# Designing a minibinder for the molybdopterin synthase sulfur carrier subunit

The target is the molybdopterin synthase sulfur carrier subunit.

Target sequence: MSATVKIPTPLRKLTNNETSVDAVGKTIEQIVESLDSTYPGMRERLIDDNGDLRHFVNIYLNGEDIRYIDGLKSTVSDNDELSIVPAVAGGLS

Starting binder sequence: PPNFVKLVEKIADKNPKDDAAQELVLLAGLGKDKYDEGSGSPAEMMLIARRLRVLFSKVMKKFMGSSDAEVEKDFKIFMRQLLGLDQ

The two are predicted to dock like this:
């Protein structure tokens, strides 16, 4: 499955300044692994040491937050669009 | 004054496991995008700025040894640099 992934500005140094890139996988986790294989360092920016999506990172699959689908196990179809978006509400003080 | 936007980016690049540094860079980018697009409500922009201040303080104290007074001054400079208000 091939999806288009929108890259937030602060991560674009990892993608050679590309704002959108293609990635392959049947799940969000596999998409992230594909991104990391092409752009080393990408996975550790998105995934914590426990293998969970970082709490200050959101991923939207066709506009829906994957936390309301199946998280990193959410199924990706061909031509899906993913957006990586920083979260605002990470630990307000 | 130093370029605090580039400084925090370098700190985050060298410290991928430091949550505060990683969140700071990502949230700063979100805040900049919303500011440039005019898409953030005043309340949303205030929440972003408050969180940025907390994160900036943590990062600067940990990696640069900054005092509270230095953080207060430098955060104002950081925000102006981030939003392009000094240029």
């Amino acid at each position: 499955m091939s999806a288009t992934v929108k890259i937030p500005t602060p991560l674009r140094k990892l993608t050679n300044n590309e704002t959108s890139v293609d990635a392959v996988g049947k799940t969000i986790e596999q998409i992230v692994e594909s991104l990391d294989s092409t752009y080393p360092g990408m996975r550790e920016r998105l995934i914590d040491d426990n293998g969970d999506l970082r709490h200050f990172v959101n991923i939207y699959l066709n506009g829906e937050d994957i936390r309301y689908i199946d998280g990193l196990k959410s199924t990706v179809s061909d031509n899906d669009e993913l957006s990586i978006v920083p979260a605002v509400a990470g630990g307000l003080s | 004054p130093p370029n605090f936007v580039k400084l925090v980016e370098k700190i985050a690049d060298k410290n991928p496991k430091d949550d505060a540094a990683q969140e700071l860079v990502l949230l700063a980018g979100l805040g900049k995008d919303k500011y440039d697009e005019g898409s953030g409500s005043p309340a949303e922009m205030m929440l972003i700025a408050r969180r940025l201040r907390v994160l900036f303080s943590k990062v600067m104290k940990k990696f640069m040894g900054s005092s509270d007074a230095e953080v207060e001054k430098d955060f104002k400079i950081f925000m102006r640099q981030l939003l392009g208000l000094d240029q």

Every structure and binding outcome here comes from computation, and none is measured in an experiment.

## Helix 2 and the target's prolines

Q: The binder's Asp33 hydrogen-bonds to target Thr9, and its Ile48 rests against target Val88. Evaluate histidine in place of Asp33 with valine in place of Ile48: better binder, worse binder, or equivalent?

A: A worse binder, by prediction, so the starting design remains the running best. The mutant cannot be placed reliably on the target, and either mutation could be responsible.

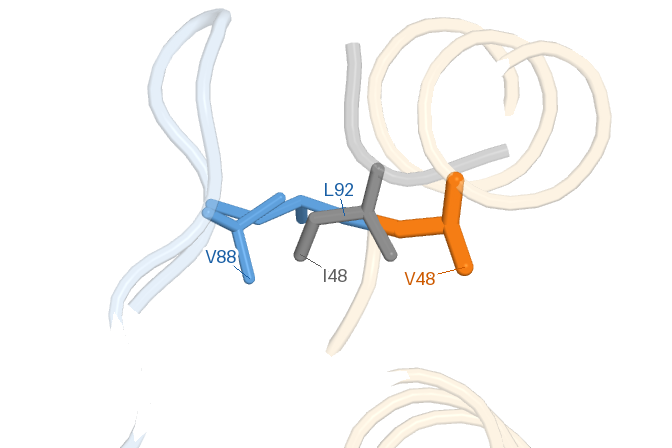
Valine in place of Ile48 is shown with target Val88 and Leu92, with the old side chain gray, the new one orange and target residues blue. In every panel, a dashed line is a polar contact in that particular model; only those that persist from model to model count as bonds in the text.

Q: The binder's Gly29, on helix 2, only grazes target Pro10. Could leucine in place of Gly29 boost affinity?

A: No, predicted binding falls, and glycine stays. With no trustworthy model of the complex, it is unclear why leucine suits this spot poorly.

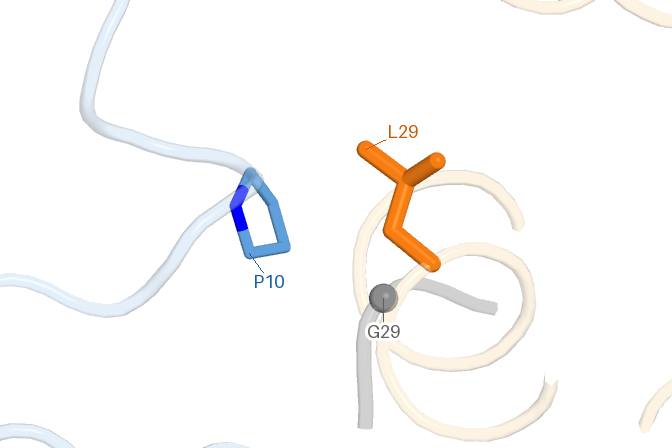
Leucine in place of Gly29 is shown with target Pro10.

Q: The binder's Leu26 nestles among target Pro10, Leu11, Phe56 and Pro86, while its Leu47 has no lasting target contact. Quick check on alanine in place of Leu26 with phenylalanine in place of Leu47: gain, loss, or wash?

A: A large predicted loss, and both are dropped. No dependable binding mode emerges. Alanine plausibly hollows out a hydrophobic contact, though the phenylalanine may also contribute.

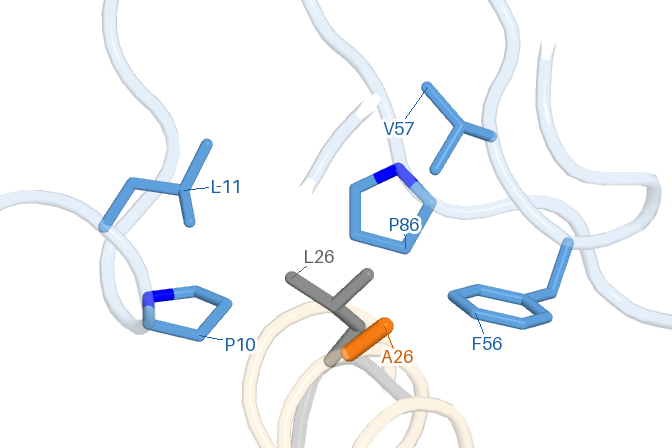
Alanine in place of Leu26 is shown with target Pro10, Leu11, Phe56, Val57 and Pro86.

Q: Evaluate tyrosine in place of the binder's Leu26, alone in that same hydrophobic patch: better, worse, or equivalent?

A: Worse in the prediction, so leucine stays. The mutant's placement is uncertain, but a larger ring with a polar tip may fit this patch poorly.

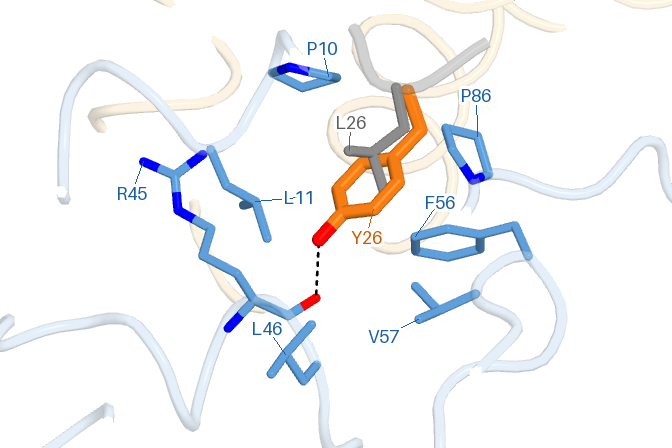
Tyrosine in place of Leu26 is shown with target residues including Pro10, Leu11, Phe56 and Pro86.

## Outlying positions and the area around target Phe56

Q: The binder's loop residues Gly38 and Leu85 have no regular partner on the target. Is asparagine in place of Gly38 with isoleucine in place of Leu85 a gain, a loss, or a wash?

A: A predicted wash, and neither is kept. The new residues also stay out of the interface, which probably explains it.

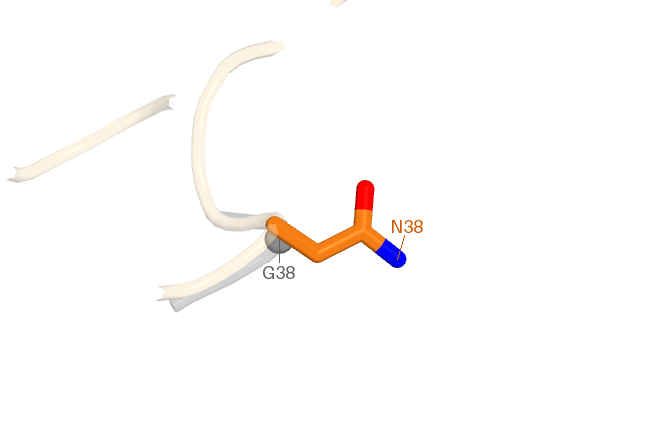
Asparagine in place of Gly38 is shown, with no target residue near enough to draw.

Q: The binder's Glu9 brushes target Lys13, and its Leu47 has no steady partner. Quick check on leucine in place of Glu9 with valine in place of Leu47: gain, loss, or wash?

A: A computed loss, and both are discarded. The complex is too uncertain to interpret, and the sparse original contacts do not explain the result.

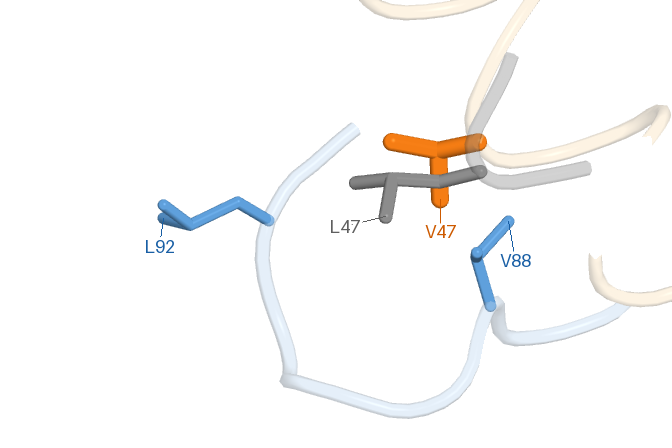
Valine in place of Leu47 is shown with target Val88 and Leu92.

Q: The binder's Gln22 lies against target Arg45 and Phe56, hydrogen-bonding to the arginine. Evaluate methionine in place of Gln22: better, worse, or equivalent?

A: Equivalent, as modelled, so glutamine stays. Methionine touches target Arg45, Arg54 and Phe56, while binder Asp19 loses contact with that phenylalanine. The added packing may offset the missing hydrogen bond.

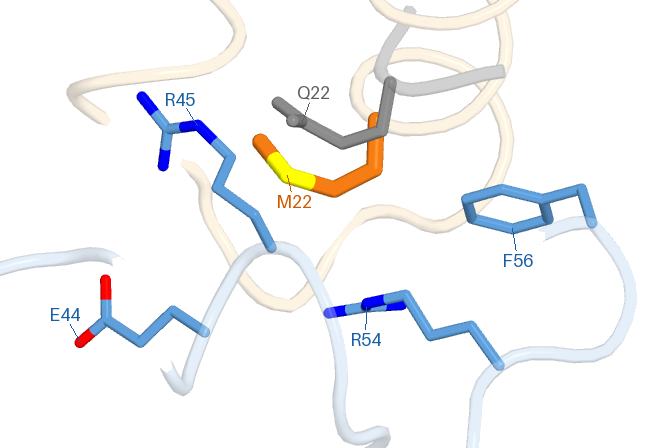
Methionine in place of Gln22 is shown with target Glu44, Arg45, Arg54 and Phe56.

Q: The binder's Val5, on helix 1, lies outside the interface. Could isoleucine in place of Val5 boost affinity?

A: No, binding is expected to stay level, and valine remains. Isoleucine does not engage the target either.

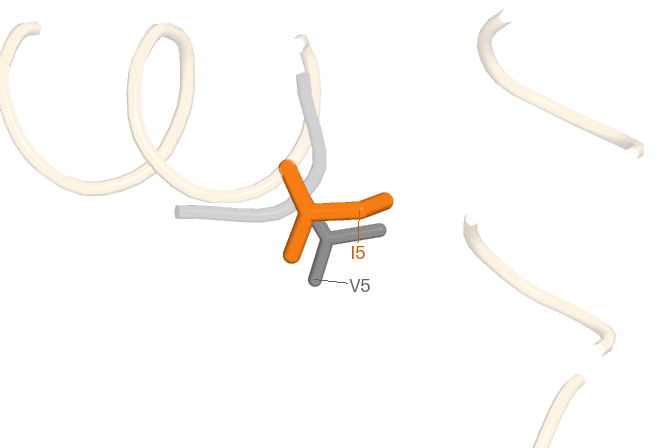
Isoleucine in place of Val5 is shown, with no target residue near enough to draw.

Q: The binder's Glu23 leans on target Phe56. Quick check on serine in place of Glu23: gain, loss, or wash?

A: A predicted loss, so glutamate stays. No reliable complex emerges, but serine may be too short to cover the ring as glutamate's methylene groups can.

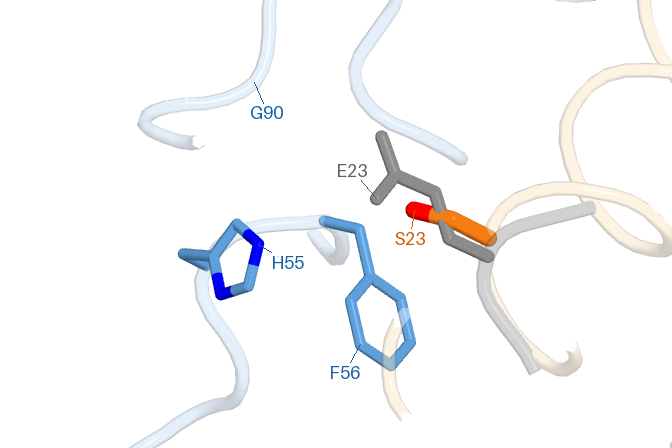
Serine in place of Glu23 is shown with target His55, Phe56 and Gly90.

Q: The binder's Glu9 has only glancing contact with target Lys13. Evaluate alanine in place of Glu9: better, worse, or equivalent?

A: Equivalent by prediction, and not adopted. Alanine makes no lasting contact. The glutamate appears dispensable, so losing its charge probably does not explain the earlier Leu9 and Val47 mutant.

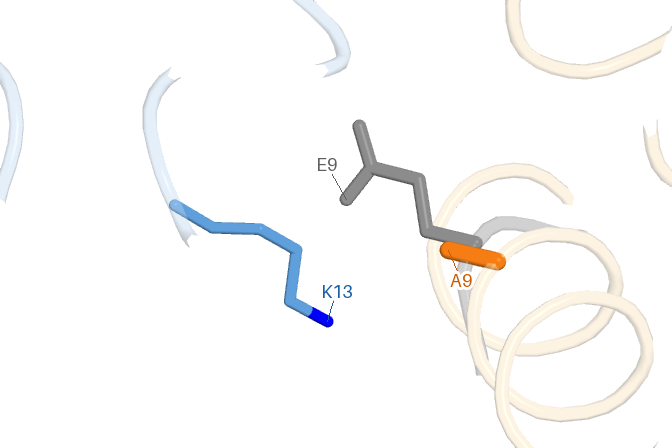
Alanine in place of Glu9 is shown with target Lys13.

Q: The binder's Val54, on helix 3, has no consistent target contact. Could serine in place of Val54 strengthen binding?

A: No, computed binding stays level, and valine remains. Serine finds no partner either.

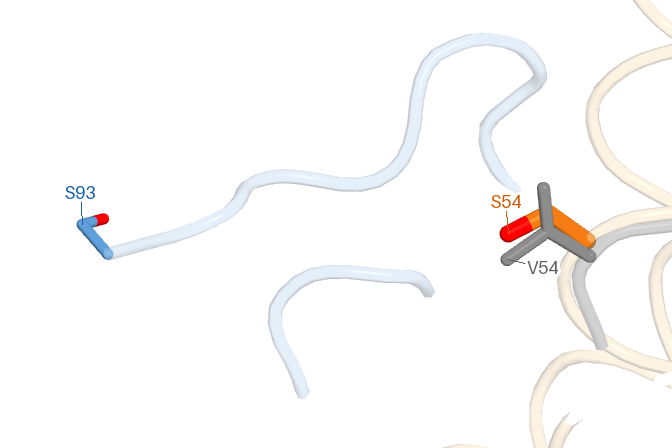
Serine in place of Val54 is shown with target Ser93.

## Target Pro86 and the charged patch around Arg45

Q: The binder's Asp19 forms a salt bridge with target Arg54 and touches Phe56, while its Leu30 meets target Pro86. Quick check on alanine in place of Asp19 with phenylalanine in place of Leu30: gain, loss, or wash?

A: A predicted wash, and neither is kept. Phenylalanine spreads across target Val85, Pro86 and Val88, alanine only skims the aspartate's former partners, and binder Leu26 loses target Leu11. Broader packing may cancel the cost of the lost salt bridge.

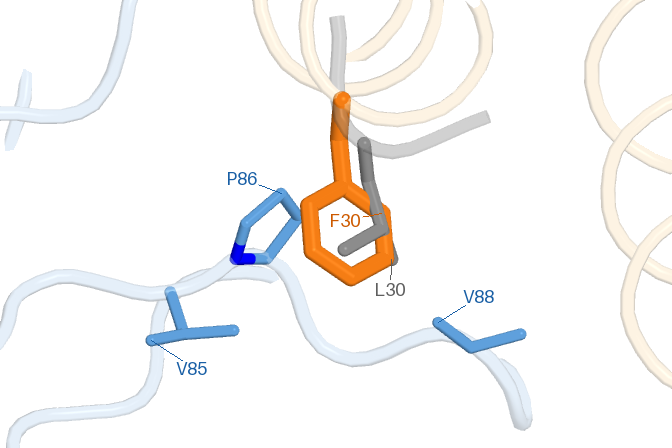
Phenylalanine in place of Leu30 is shown with target Val85, Pro86 and Val88.

Q: Evaluate tyrosine in place of the binder's Leu30, which sits against target Pro86: better, worse, or equivalent?

A: A better predicted binder, and the new running best. Tyrosine contacts target Pro86 and Ala89. Binder Lys17 gains a salt bridge to target Asp49, binder Leu26 trades target Leu11 for Pro8, and binder Leu27 reaches target Pro86, while binder Ile48 leaves target Val88. Aromatic rings pair well with proline, and this one may also shift how the binder sits.

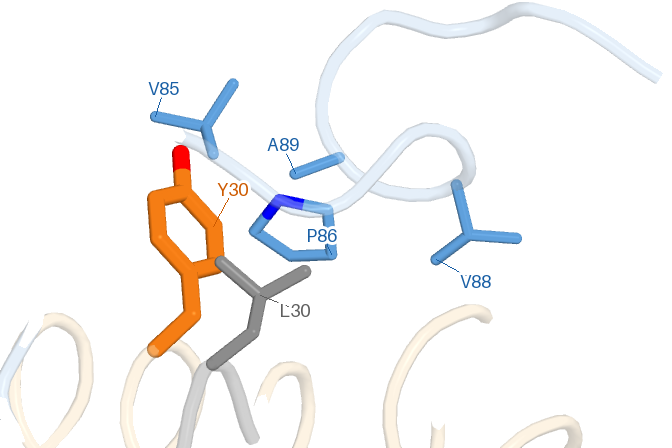
Tyrosine in place of Leu30 is shown with target Val85, Pro86, Val88 and Ala89.

Q: The binder's loop residue Pro16 touches target Glu44, and its backbone hydrogen-bonds to target Arg54. Could isoleucine in place of Pro16 boost affinity?

A: Yes, predicted binding improves, and this mutant becomes the running best. Isoleucine keeps both contacts and adds target Arg45, although binder Gln22 loses its hydrogen bond there. The branched side chain probably suits the nonpolar stems of these charged residues.

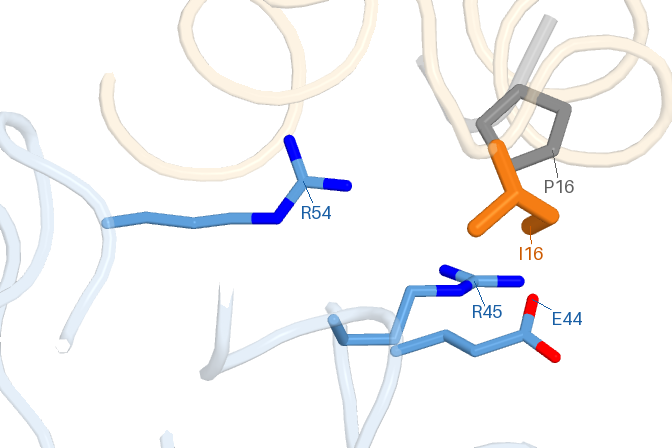
Isoleucine in place of Pro16 is shown with target Glu44, Arg45 and Arg54.

Q: The binder's Ile16 now lies along target Glu44 and Arg45, and its Val25 rests on target Pro10. Quick check on lysine in place of Ile16 with methionine in place of Val25: gain, loss, or wash?

A: A modelled loss, and both are dropped. Lysine keeps target Glu44 and the backbone bond but brings positive charge close to target Arg45. Methionine merely grazes target Pro10, Lys13 and Arg45. Repulsion or looser packing may outweigh binder Gln22's restored hydrogen bond and binder Leu26's firmer contact with target Pro10 and Phe56.

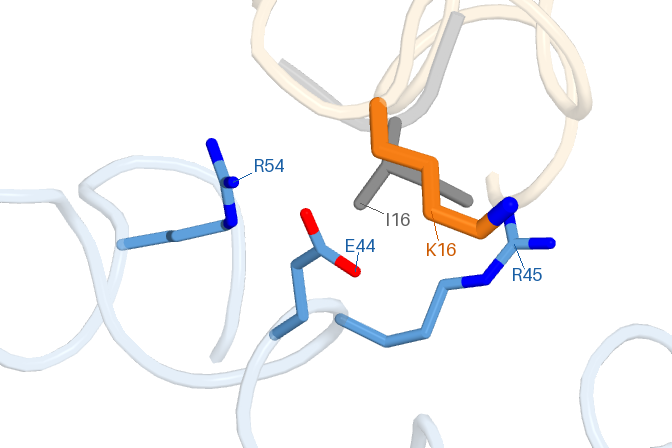
Lysine in place of Ile16 is shown with target Glu44, Arg45 and Arg54.

## Target Pro10 and the binder's supporting scaffold

Q: The binder's Gly29 still hardly reaches target Pro10. Evaluate phenylalanine in place of Gly29: better, worse, or equivalent?

A: Better, by prediction, and it joins the running best. The ring covers target Thr9 and Pro10, and binder Leu26 settles against target Phe56. Leucine's poorer result here suggests that a flat ring matters, though that mutant lacks Tyr30 and Ile16.

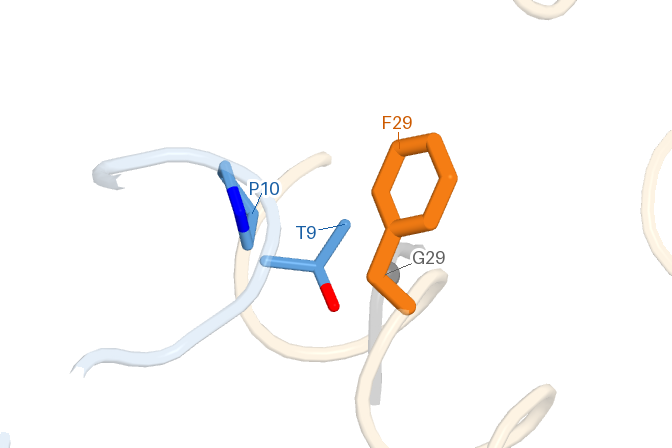
Phenylalanine in place of Gly29 is shown with target Thr9 and Pro10.

Q: The binder's own Glu44, on helix 3, has no persistent target contact. Could lysine in place of Glu44 boost affinity?

A: No, predicted binding drops sharply, and glutamate stays. Lysine finds no partner, yet binder Ile16 loses its backbone bond to target Arg54, and binder Leu26 and Leu27 lose target Pro8 and Pro86, respectively. The charge reversal may act indirectly, by a route the contacts do not reveal.

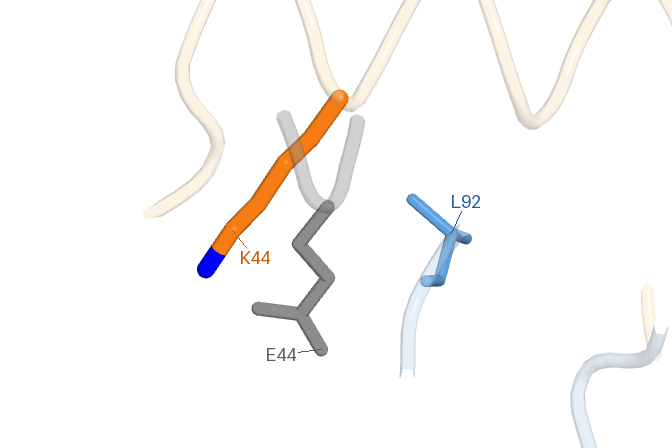
Lysine in place of binder Glu44 is shown with target Leu92.

Q: Neither the binder's Asn3, in a loop, nor its Ala49, on helix 3, engages the target. Quick check on aspartate in place of Asn3 with leucine in place of Ala49: gain, loss, or wash?

A: A predicted gain, and both enter the running best. Neither makes steady target contact, so the interface offers no explanation, and neither can be credited alone.

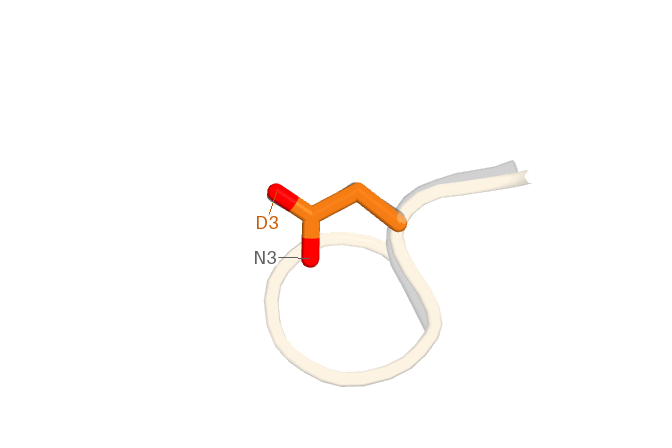
Aspartate in place of Asn3 is shown, with no target residue near enough to draw.

Q: The binder's Val25 still rests on target Pro10. Evaluate methionine in place of Val25 by itself: better, worse, or equivalent?

A: Equivalent in the prediction, so valine stays. Methionine makes the same contact. This points toward Lys16 as the problem in the earlier pair, although the surrounding design differs.

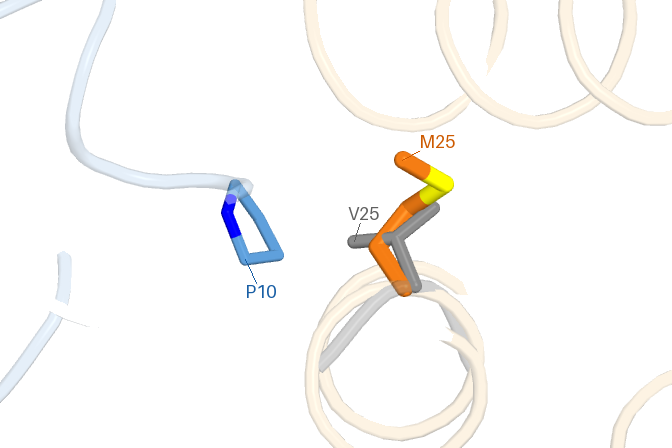
Methionine in place of Val25 is shown with target Pro10.

## The whole interface

The overall best design carries aspartate in place of Asn3, isoleucine in place of Pro16, phenylalanine in place of Gly29, tyrosine in place of Leu30 and leucine in place of Ala49. It is predicted to bind far better than the start, and its interface is modelled with confidence.

Final binder sequence: PPDFVKLVEKIADKNIKDDAAQELVLLAFYGKDKYDEGSGSPAEMMLILRRLRVLFSKVMKKFMGSSDAEVEKDFKIFMRQLLGLDQ

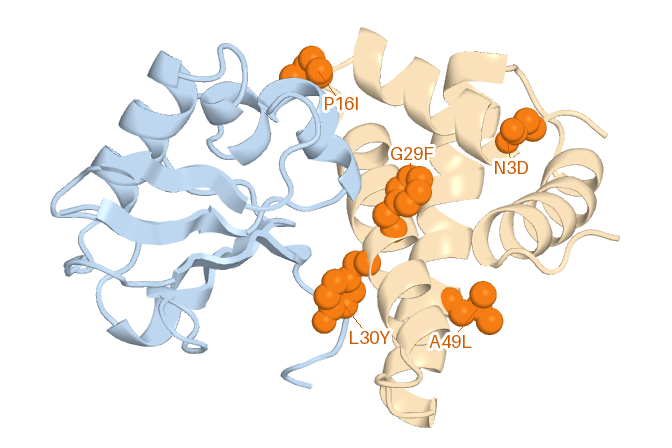
The final complex shows the target in pale blue and the binder in pale orange, with side chains that differ from the start as orange spheres.

The predictions favor a hydrophobic face on binder helix 2. At its center, Leu26 meets target Pro8, Pro10, Phe56 and Pro86, flanked by binder Leu27 and by valine or methionine at position 25. Aromatic rings are favored at position 29, over target Thr9 and Pro10, and at position 30, over target Val85 and Pro86. Binder positions 22 and 23 appear to need side chains long enough to reach target Phe56.

At the charged edge, the predictions favor isoleucine at binder position 16, against target Glu44 and Arg45. Around it, binder Asp13, Lys17 and Asp19 form modelled salt bridges with target Lys13, Asp49 and Arg54, respectively. Away from the interface, binder Asp3 and Leu49 are favored as a pair.

The predictions argue against tyrosine at binder position 26, serine at 23, leucine at 29 and especially lysine at 44. Alanine at 26 and lysine at 16 also look best avoided, though each appears only alongside another mutation.